# Side-chain swaps in a minibinder against a phage terminase

The target is the phage terminase large subunit from Acinetobacter baumannii.

Target sequence: MIISKSRKPRQRIWYVAPTYRMAKQIMWKDLIEAIPRKWVVKINHSSLSIELVNGTLIELKGADDPDSLRGVGIDFLVLDEFQDISEEAWTQCLRPTLASTGGHAIFIGTPKA

Starting minibinder: MKKKRVKFIIIAPNDEGIDEEKLKALRKEVQEAKDYSELIKVLKKYGVKEVLVIKIFDDNGKKRWKLFFIKL

Structure prediction before any mutation:
């Protein structure tokens, strides 16, 4: 009896801006317009999440809502305007979620002097 | 030598024809692509048919991004 049932990999992709409002204003419309509709299973405008046909979940987050940054591991993380995201949000919430999955983070923005 | 630095990151549904090892190699080569032409060559090399791309580039000292879909 084989128990090694592989879970279908659900890729979790987060886009994180300094605030929820910024994430919605900057990315949400562009994301919805760019994703082919045939990929989309579900769109949740309240949680700013999109579920794709292969089980991939894309979510937009604000670093100002730390409860939203906790939970399961993340495969791919984009931090937009990263210079305005607190170091604590990165070290205490975001970095640990990537470590559990071996995921990747991309930093976008203007480096501080 | 002054070059605009461009980086590409892809999001593709992880379903068809690309195992985990190839996916790692694909992502590495995408990160190394320096322009759209190189990106397309990499995508074709790995048989990627549809992908959402995040293009990251410098614009007057500010890192910016664009999101677009590619179908090959």
């Amino acid at each position: 009896m084989i128990i090694s049932k592989s879970r279908k990999p659900r890729q979790r992709i987060w886009y994180v801006a300094p605030t929820y409002r910024m994430a919605k204003q900057i990315m949400w419309k562009d994301l919805i317009e760019a994703i082919p509709r045939k990929w989309v299973v579900k769109i949740n405008h309240s949680s700013l999440s999109i579920e794709l046909v292969n089980g991939t979940l894309i979510e937009l987050k604000g670093a100002d809502d730390p409860d939203s940054l906790r939970g399961v591991g993340i495969d791919f993380l984009v931090l937009d305007e990263f210079q305005d995201i607190s170091e604590e949000a990165w070290t205490q919430c975001l970095r640990p979620t990537l470590a559990s999955t071996g995921g990747h983070a991309i930093f976008i923005g203007t480096p501080k002097a | 030598m002054k070059k605009k630095r461009v980086k590409f990151i892809i999001i593709a549904p992880n379903d068809e024809g690309i195992d985990e090892e190839k996916l790692k190699a694909l992502r590495k080569e995408v990160q190394e692509a320096k322009d759209y032409s190189e990106l397309i060559k990499v995508l074709k090399k790995y048989g990627v048919k549809e992908v959402l791309v995040i293009k990251i580039f410098d614009d007057n000292g500010k890192k910016r991004w664009k999101l677009f879909f590619i179908k090959l």

All structures and outcomes here are computed predictions, as none of these binders has been made or tested.

## Design 1

P13T + E50P + L52M + F69Y comes out behind the starting sequence in the prediction. Originally, binder strand residues Pro13, Leu52 and Phe69 all lie against target Trp39, while binder Glu50 pairs with target Lys38. The variant has no reliable placement. Proline at position 50 removes a charge and may distort the strand, but no single swap can be blamed. The starting sequence remains the working design.

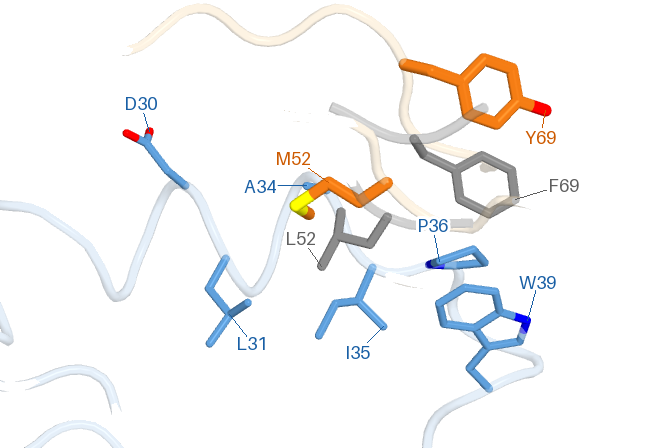
L52M and F69Y, overlaid on the earlier pose near target Ala34, Pro36 and Trp39, with old side chains gray, new ones orange and target residues blue. In every panel, a dashed line is a polar contact in that particular model; some don't hold up in repeat predictions, and the text doesn't count them.

## Design 2

I11F + E20D + V51A + K63R comes out far ahead in the prediction and becomes the working design. On the binder's first strand, Ile11 meets only target Ile13, whereas Phe11 also reaches target Tyr15, Met27, Ile58 and Val78. The larger ring plausibly fills this hydrophobic patch better, although its effect is not isolated.

Binder Asp20 has no steady partner, Ala51 only grazes the target, and Arg63 loses the lysine's backbone hydrogen bond to target Gly109. The binder also shifts, bringing its Arg27 against target Phe76.

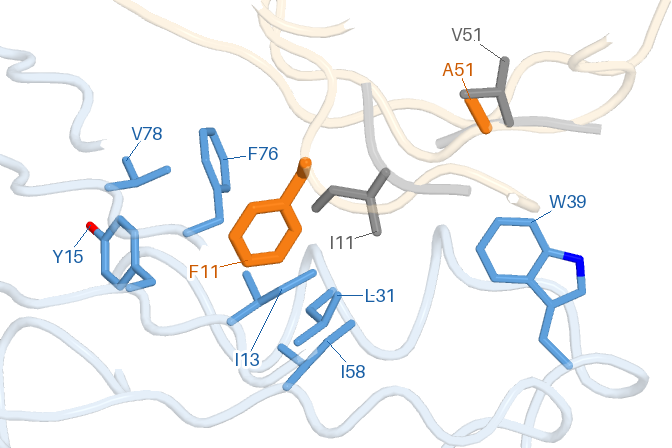
I11F and V51A among target Ile13, Tyr15, Trp39, Ile58 and Val78.

## Design 3

With A12P + L67V, the design falls behind in the prediction. On the binder's third strand, Val67 keeps the leucine's target partners, Met27, Leu31 and Ala34, and adds Asp30. Binder Phe11, however, loses target Met27 and Val78. The neighboring proline may disturb the strand that positions the ring.

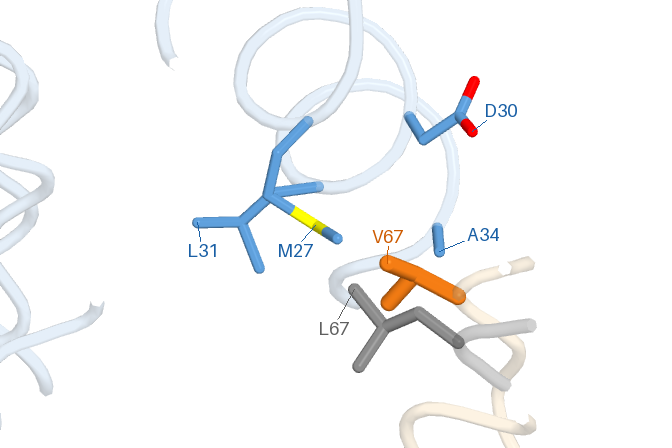
L67V beside target Met27, Asp30, Leu31 and Ala34.

## Design 4

The prediction puts A12V + L52V + R63Q + L67K far behind. In the working design, binder Leu52 and Leu67 cover a nonpolar helical surface around target Ala34. Shortening one and charging the other probably suits that surface poorly, but the variant yields no dependable complex to confirm this.

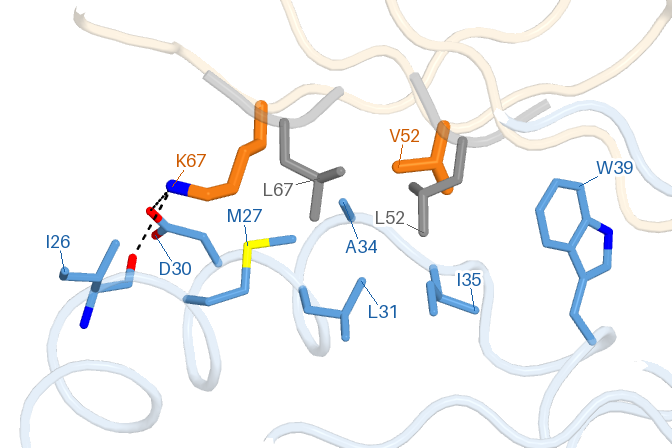
L67K and L52V near target Met27, Leu31, Ala34 and Trp39.

## Design 5

K24M + E50V comes out far behind in the prediction. Lys24, on the binder's first helix, hydrogen-bonds to the backbone of target Gly102, and binder Glu50 bonds to target Lys38 and Trp39. Nonpolar replacements cannot supply these polar interactions, which may be why the variant finds no convincing position.

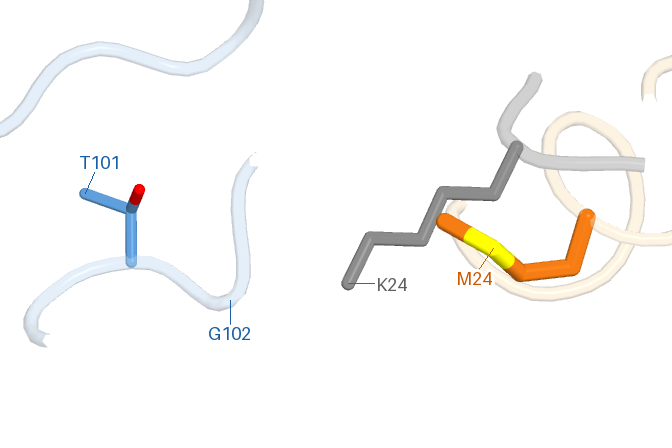
K24M, overlaid on the earlier pose beside target Thr101 and Gly102.

## Design 6

A12L + I54Y lands behind the working design in the prediction. On the binder's second strand, Tyr54 trades the isoleucine's contact with target Val78 for target Tyr15 and Met27 and a hydrogen bond to Asp80. The backbone of binder Leu12 bonds to target Asn54, while binder Leu52 loses target Trp39. With gains alongside losses, the contacts do not clearly explain the result.

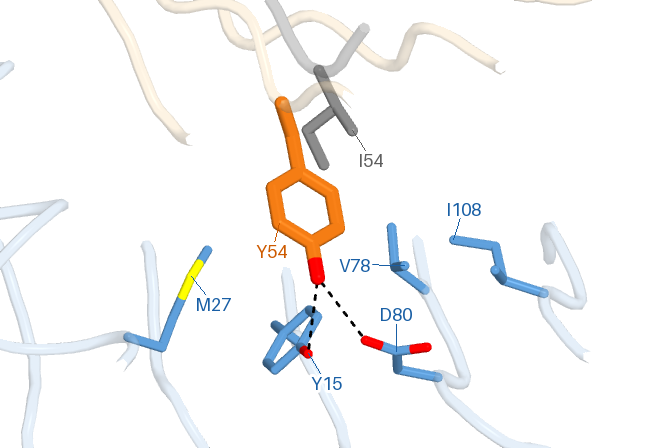
I54Y among target Tyr15, Met27, Val78 and Asp80.

## Design 7

W65R + F69P comes out ahead in the prediction, and both third-strand swaps are carried forward. Binder Trp65 spreads over target Tyr15, Ile26, Met27 and Ile108 and hydrogen-bonds to Asp80. Arginine gives up most of that packing for salt bridges to target Asp80 and Glu81, suggesting that a positive charge suits this acidic spot. Binder Pro69 keeps target Pro36 and exchanges Trp39 for Ala34. Either swap may contribute.

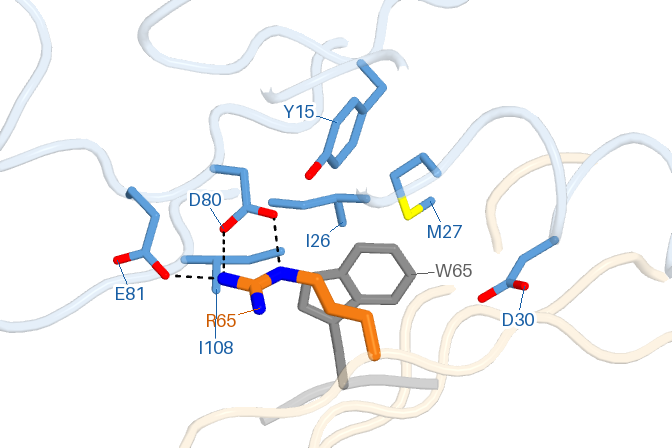
W65R near target Ile26, Met27, Asp80 and Glu81.

## Design 8

P13I + L67V moves ahead in the prediction and gives the new working design. Binder Pro13 only brushes target Asn54, whereas Ile13 makes a backbone hydrogen bond to it, perhaps because removing proline frees the backbone. Binder Val67 touches the same residues as the leucine. Since L67V also appears in design 3, which falls behind, its value seems to be limited or to depend on context.

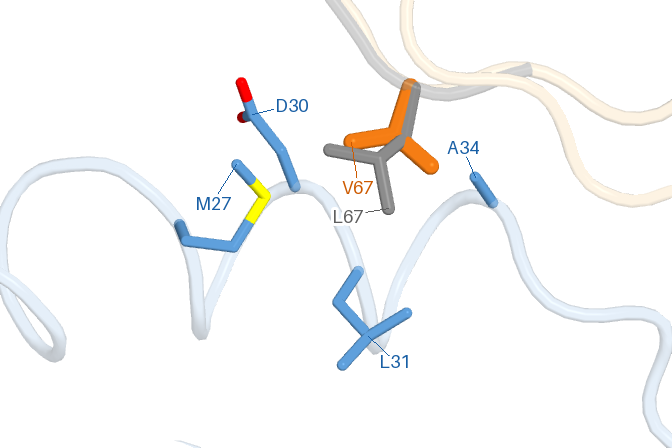
L67V against target Met27, Asp30, Leu31 and Ala34.

## Design 9

In the prediction, D19F + R27I finishes far behind. From the binder's first helix, Arg27 hydrogen-bonds to target Gln11 and rests on Phe76. Isoleucine lacks the reach and polar tip for this, and sits on target His104 and Ile106 instead. Binder Phe19, in a loop, finds little to touch. The binder shifts, losing its backbone bonds to target Asn54 and Arg10.

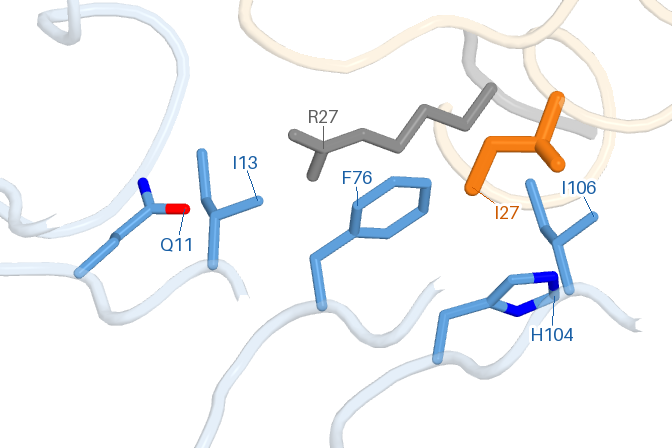
R27I among target Gln11, Phe76, His104 and Ile106.

## Design 10

L52R + I54L comes out far behind in the prediction. Binder Leu52 nestles against target Ala34, Ile35 and Trp39, while binder Ile54 hardly meets the target. Placing a charged arginine in that hydrophobic site is the likelier problem, though no trustworthy arrangement emerges for the variant.

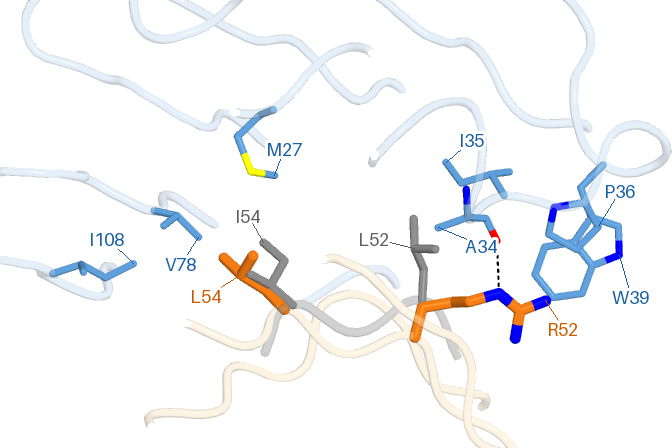
L52R and I54L near target Met27, Ala34, Ile35 and Trp39.

## Design 11

The swaps F11K + N14L + Q31S + L52Q leave the design far behind in the prediction. Binder Phe11 and Leu52, both on hydrophobic patches, become charged and polar respectively, which probably undermines their packing. Binder Asn14 and Gln31 also have contacts to lose, with target Trp39 and Ile106 respectively. The variant cannot be placed with confidence.

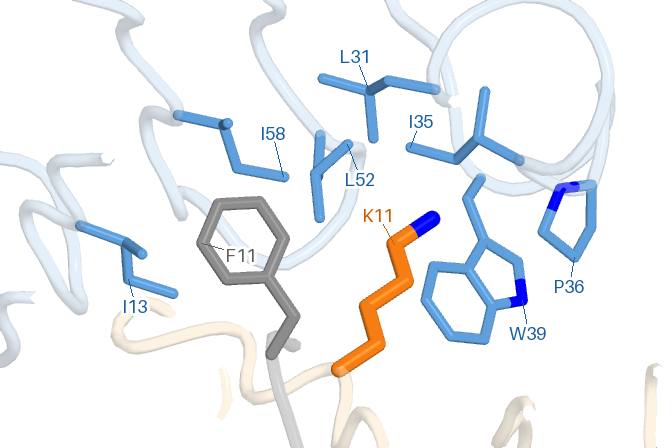
F11K, overlaid on the earlier pose near target Ile13, Leu31 and Ile58.

## Design 12

I18A + D20S + E50D comes out about level in the prediction, so the working design stays. The binder's shorter Asp50 still lies against target Trp39 but loses the hydrogen bond to it and the salt bridge to target Lys38. Binder Ala18 loses a backbone bond to target Arg10, and binder Ser20 has no steady partner. These polar links appear dispensable here.

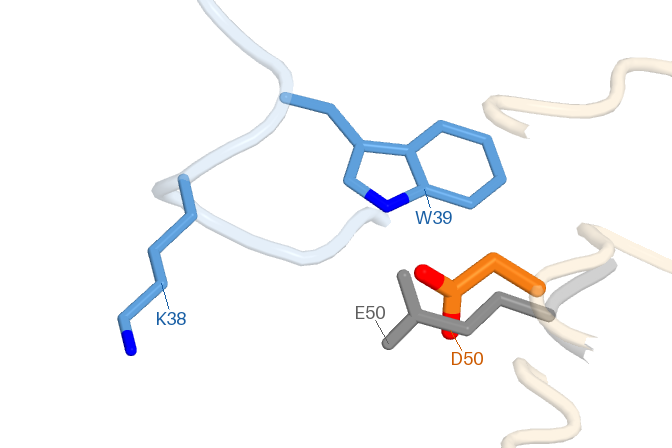
E50D beside target Lys38 and Trp39.

## Design 13

I10V + R65W drops far behind in the prediction. The restored binder Trp65 meets target Ile26 and Met27 but cannot keep the arginine's salt bridges to Asp80 and Glu81. The binder moves, its Val10 pairing with the backbone of target Met1 and Ile3 while its Phe11 loses target Tyr15 and Leu31. Contacts at the chain's end seem a poor substitute for those lost.

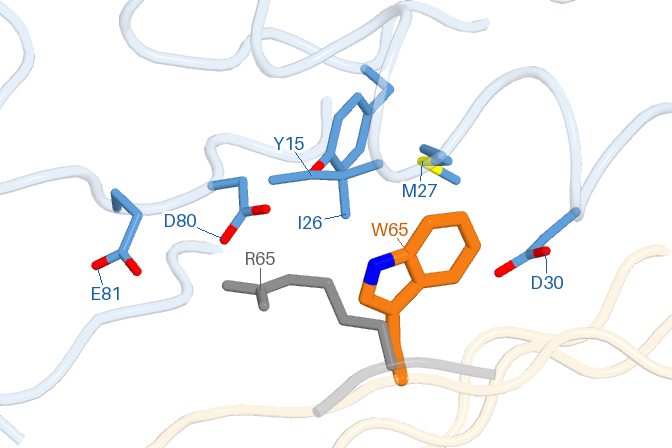
R65W near target Ile26, Met27, Asp80 and Glu81.

## Design 14

The prediction places F11I + L52W far behind. Binder Ile11 keeps target Leu31 and Ile58 but loses Ile13, Tyr15 and Val78, consistent with a site that favors a broad ring. The bulkier binder Trp52 exchanges target Ala34 for Pro36 and may crowd its neighbors, so the cause could be shared.

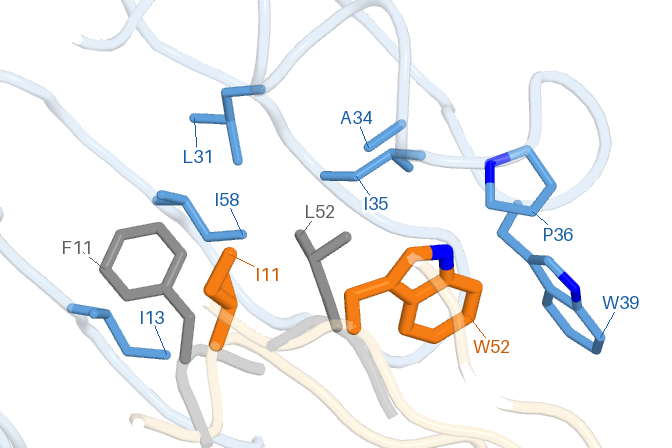
F11I and L52W among target Ile13, Leu31, Pro36, Trp39 and Ile58.

## Design 15

M1H + I18L + K22E comes out ahead in the prediction and takes over as the working design. In a binder loop, Leu18 keeps the isoleucine's backbone hydrogen bond to target Arg10. Binder positions 1 and 22 have no lasting target contact before or after. The contacts do not explain the gain.

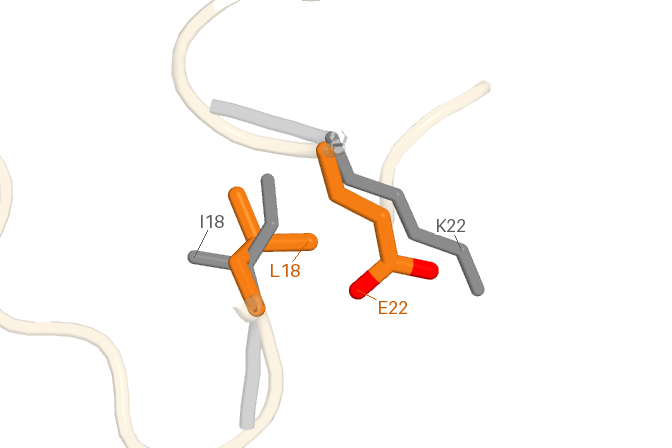
I18L and K22E, with no target residue near enough to draw.

## Design 16

F8Y + Y36E leaves the prediction essentially unchanged and is not kept. Binder positions 8, on the first strand, and 36, on the second helix, make no steady target contact in either version, which fits their apparent tolerance.

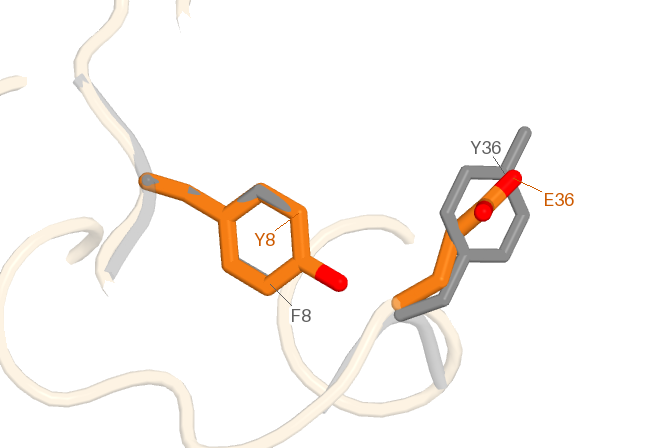
F8Y and Y36E, with no target residue close enough to appear.

## Design 17

With I9K + F11L + N14V + R27K, the design comes out far behind in the prediction. Binder Ile9 sits among target Phe76, Val78, Ile106 and Ile108, of which lysine keeps only Ile106. Binder Leu11 leaves the phenylalanine's site for target Phe76, and binder Lys27 loses target Gln11 and Phe76 as the pose changes. Added charge and reduced bulk on the first strand probably both weaken the fit.

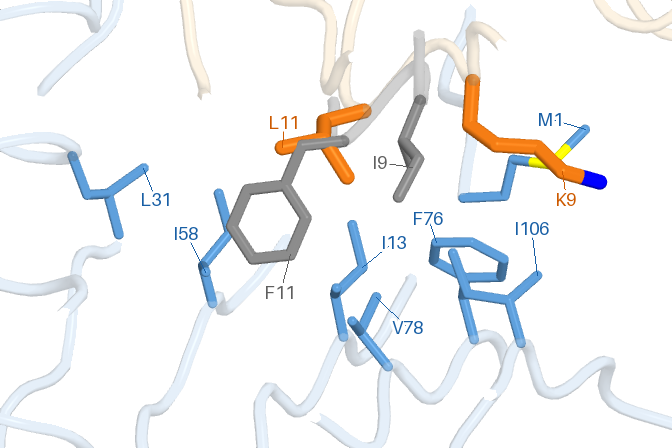
F11L and I9K near target Ile13, Phe76, Val78 and Ile106.

## Design 18

I10W + P69L ends up behind in the prediction. Binder Trp10 settles on target Phe76, and binder Leu69 reaches target Trp39 in place of Ala34. Meanwhile, binder Phe11 loses target Val78 and binder Lys24 loses its bond to target Gly102. The larger side chains may gain local contact at the expense of the wider fit.

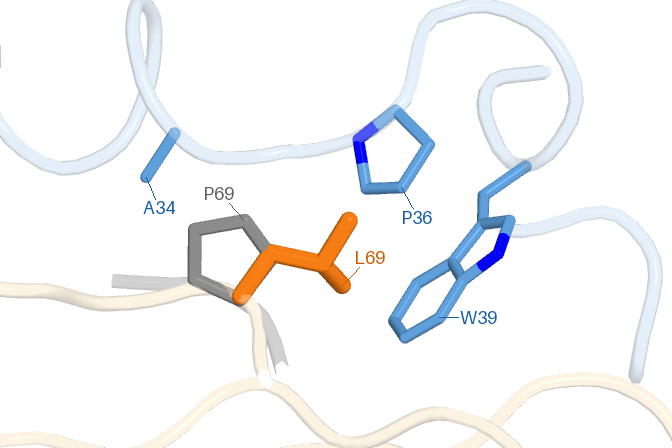
P69L beside target Ala34, Pro36 and Trp39.

## What this target wants from a binder

Design 15 is the best overall, far ahead of the start in the prediction and with a confidently modelled interface. It carries M1H + I11F + P13I + I18L + E20D + K22E + V51A + K63R + W65R + L67V + F69P.

Final sequence: HKKKRVKFIIFAINDEGLDDEELKALRKEVQEAKDYSELIKVLKKYGVKEALVIKIFDDNGKRRRKVFPIKL

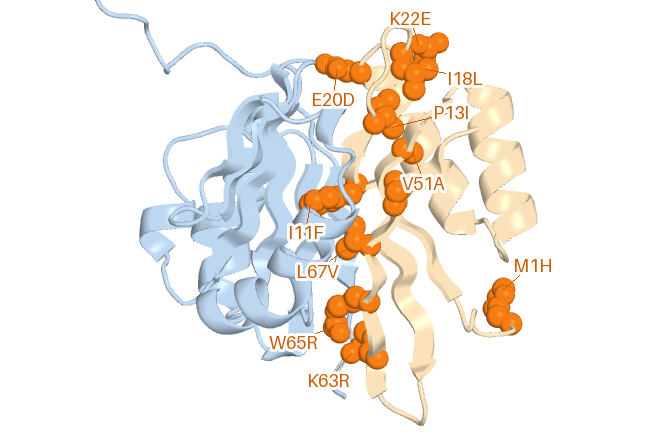
The final complex, with the target pale blue, the binder pale orange and side chains that differ from the start as orange spheres.

Because the swaps come in groups, preferences at single positions are inferences. The predictions favor a hydrophobic face on the binder's strands. Binder Phe11 supplies a broad ring for target Ile13, Tyr15, Leu31, Ile58 and Val78, and binder Ile9 an aliphatic chain for the patch around target Phe76. Binder Leu52, Val67 and Pro69 cover the target surface from Met27 to Trp39 with modestly sized nonpolar groups.

Around this core, the predictions favor long, positively charged side chains: binder Arg63 and Arg65 at the acidic patch of target Asp80 and Glu81, binder Arg27 at target Gln11 and Phe76, and binder Lys24 at target Gly102. They also favor a residue at binder position 13 whose backbone can bond to target Asn54. Binder position 50 accepts either acidic residue and does not appear to need its salt bridge.

The predictions disfavor charge at binder positions 9, 11, 52 and 67, a smaller side chain at 11, and proline at 12 or 50. Every design that replaces binder Leu52 falls behind, even with another hydrophobic residue. Added bulk is best avoided where it creates new contacts but loosens the packing of binder Phe11 or Leu52.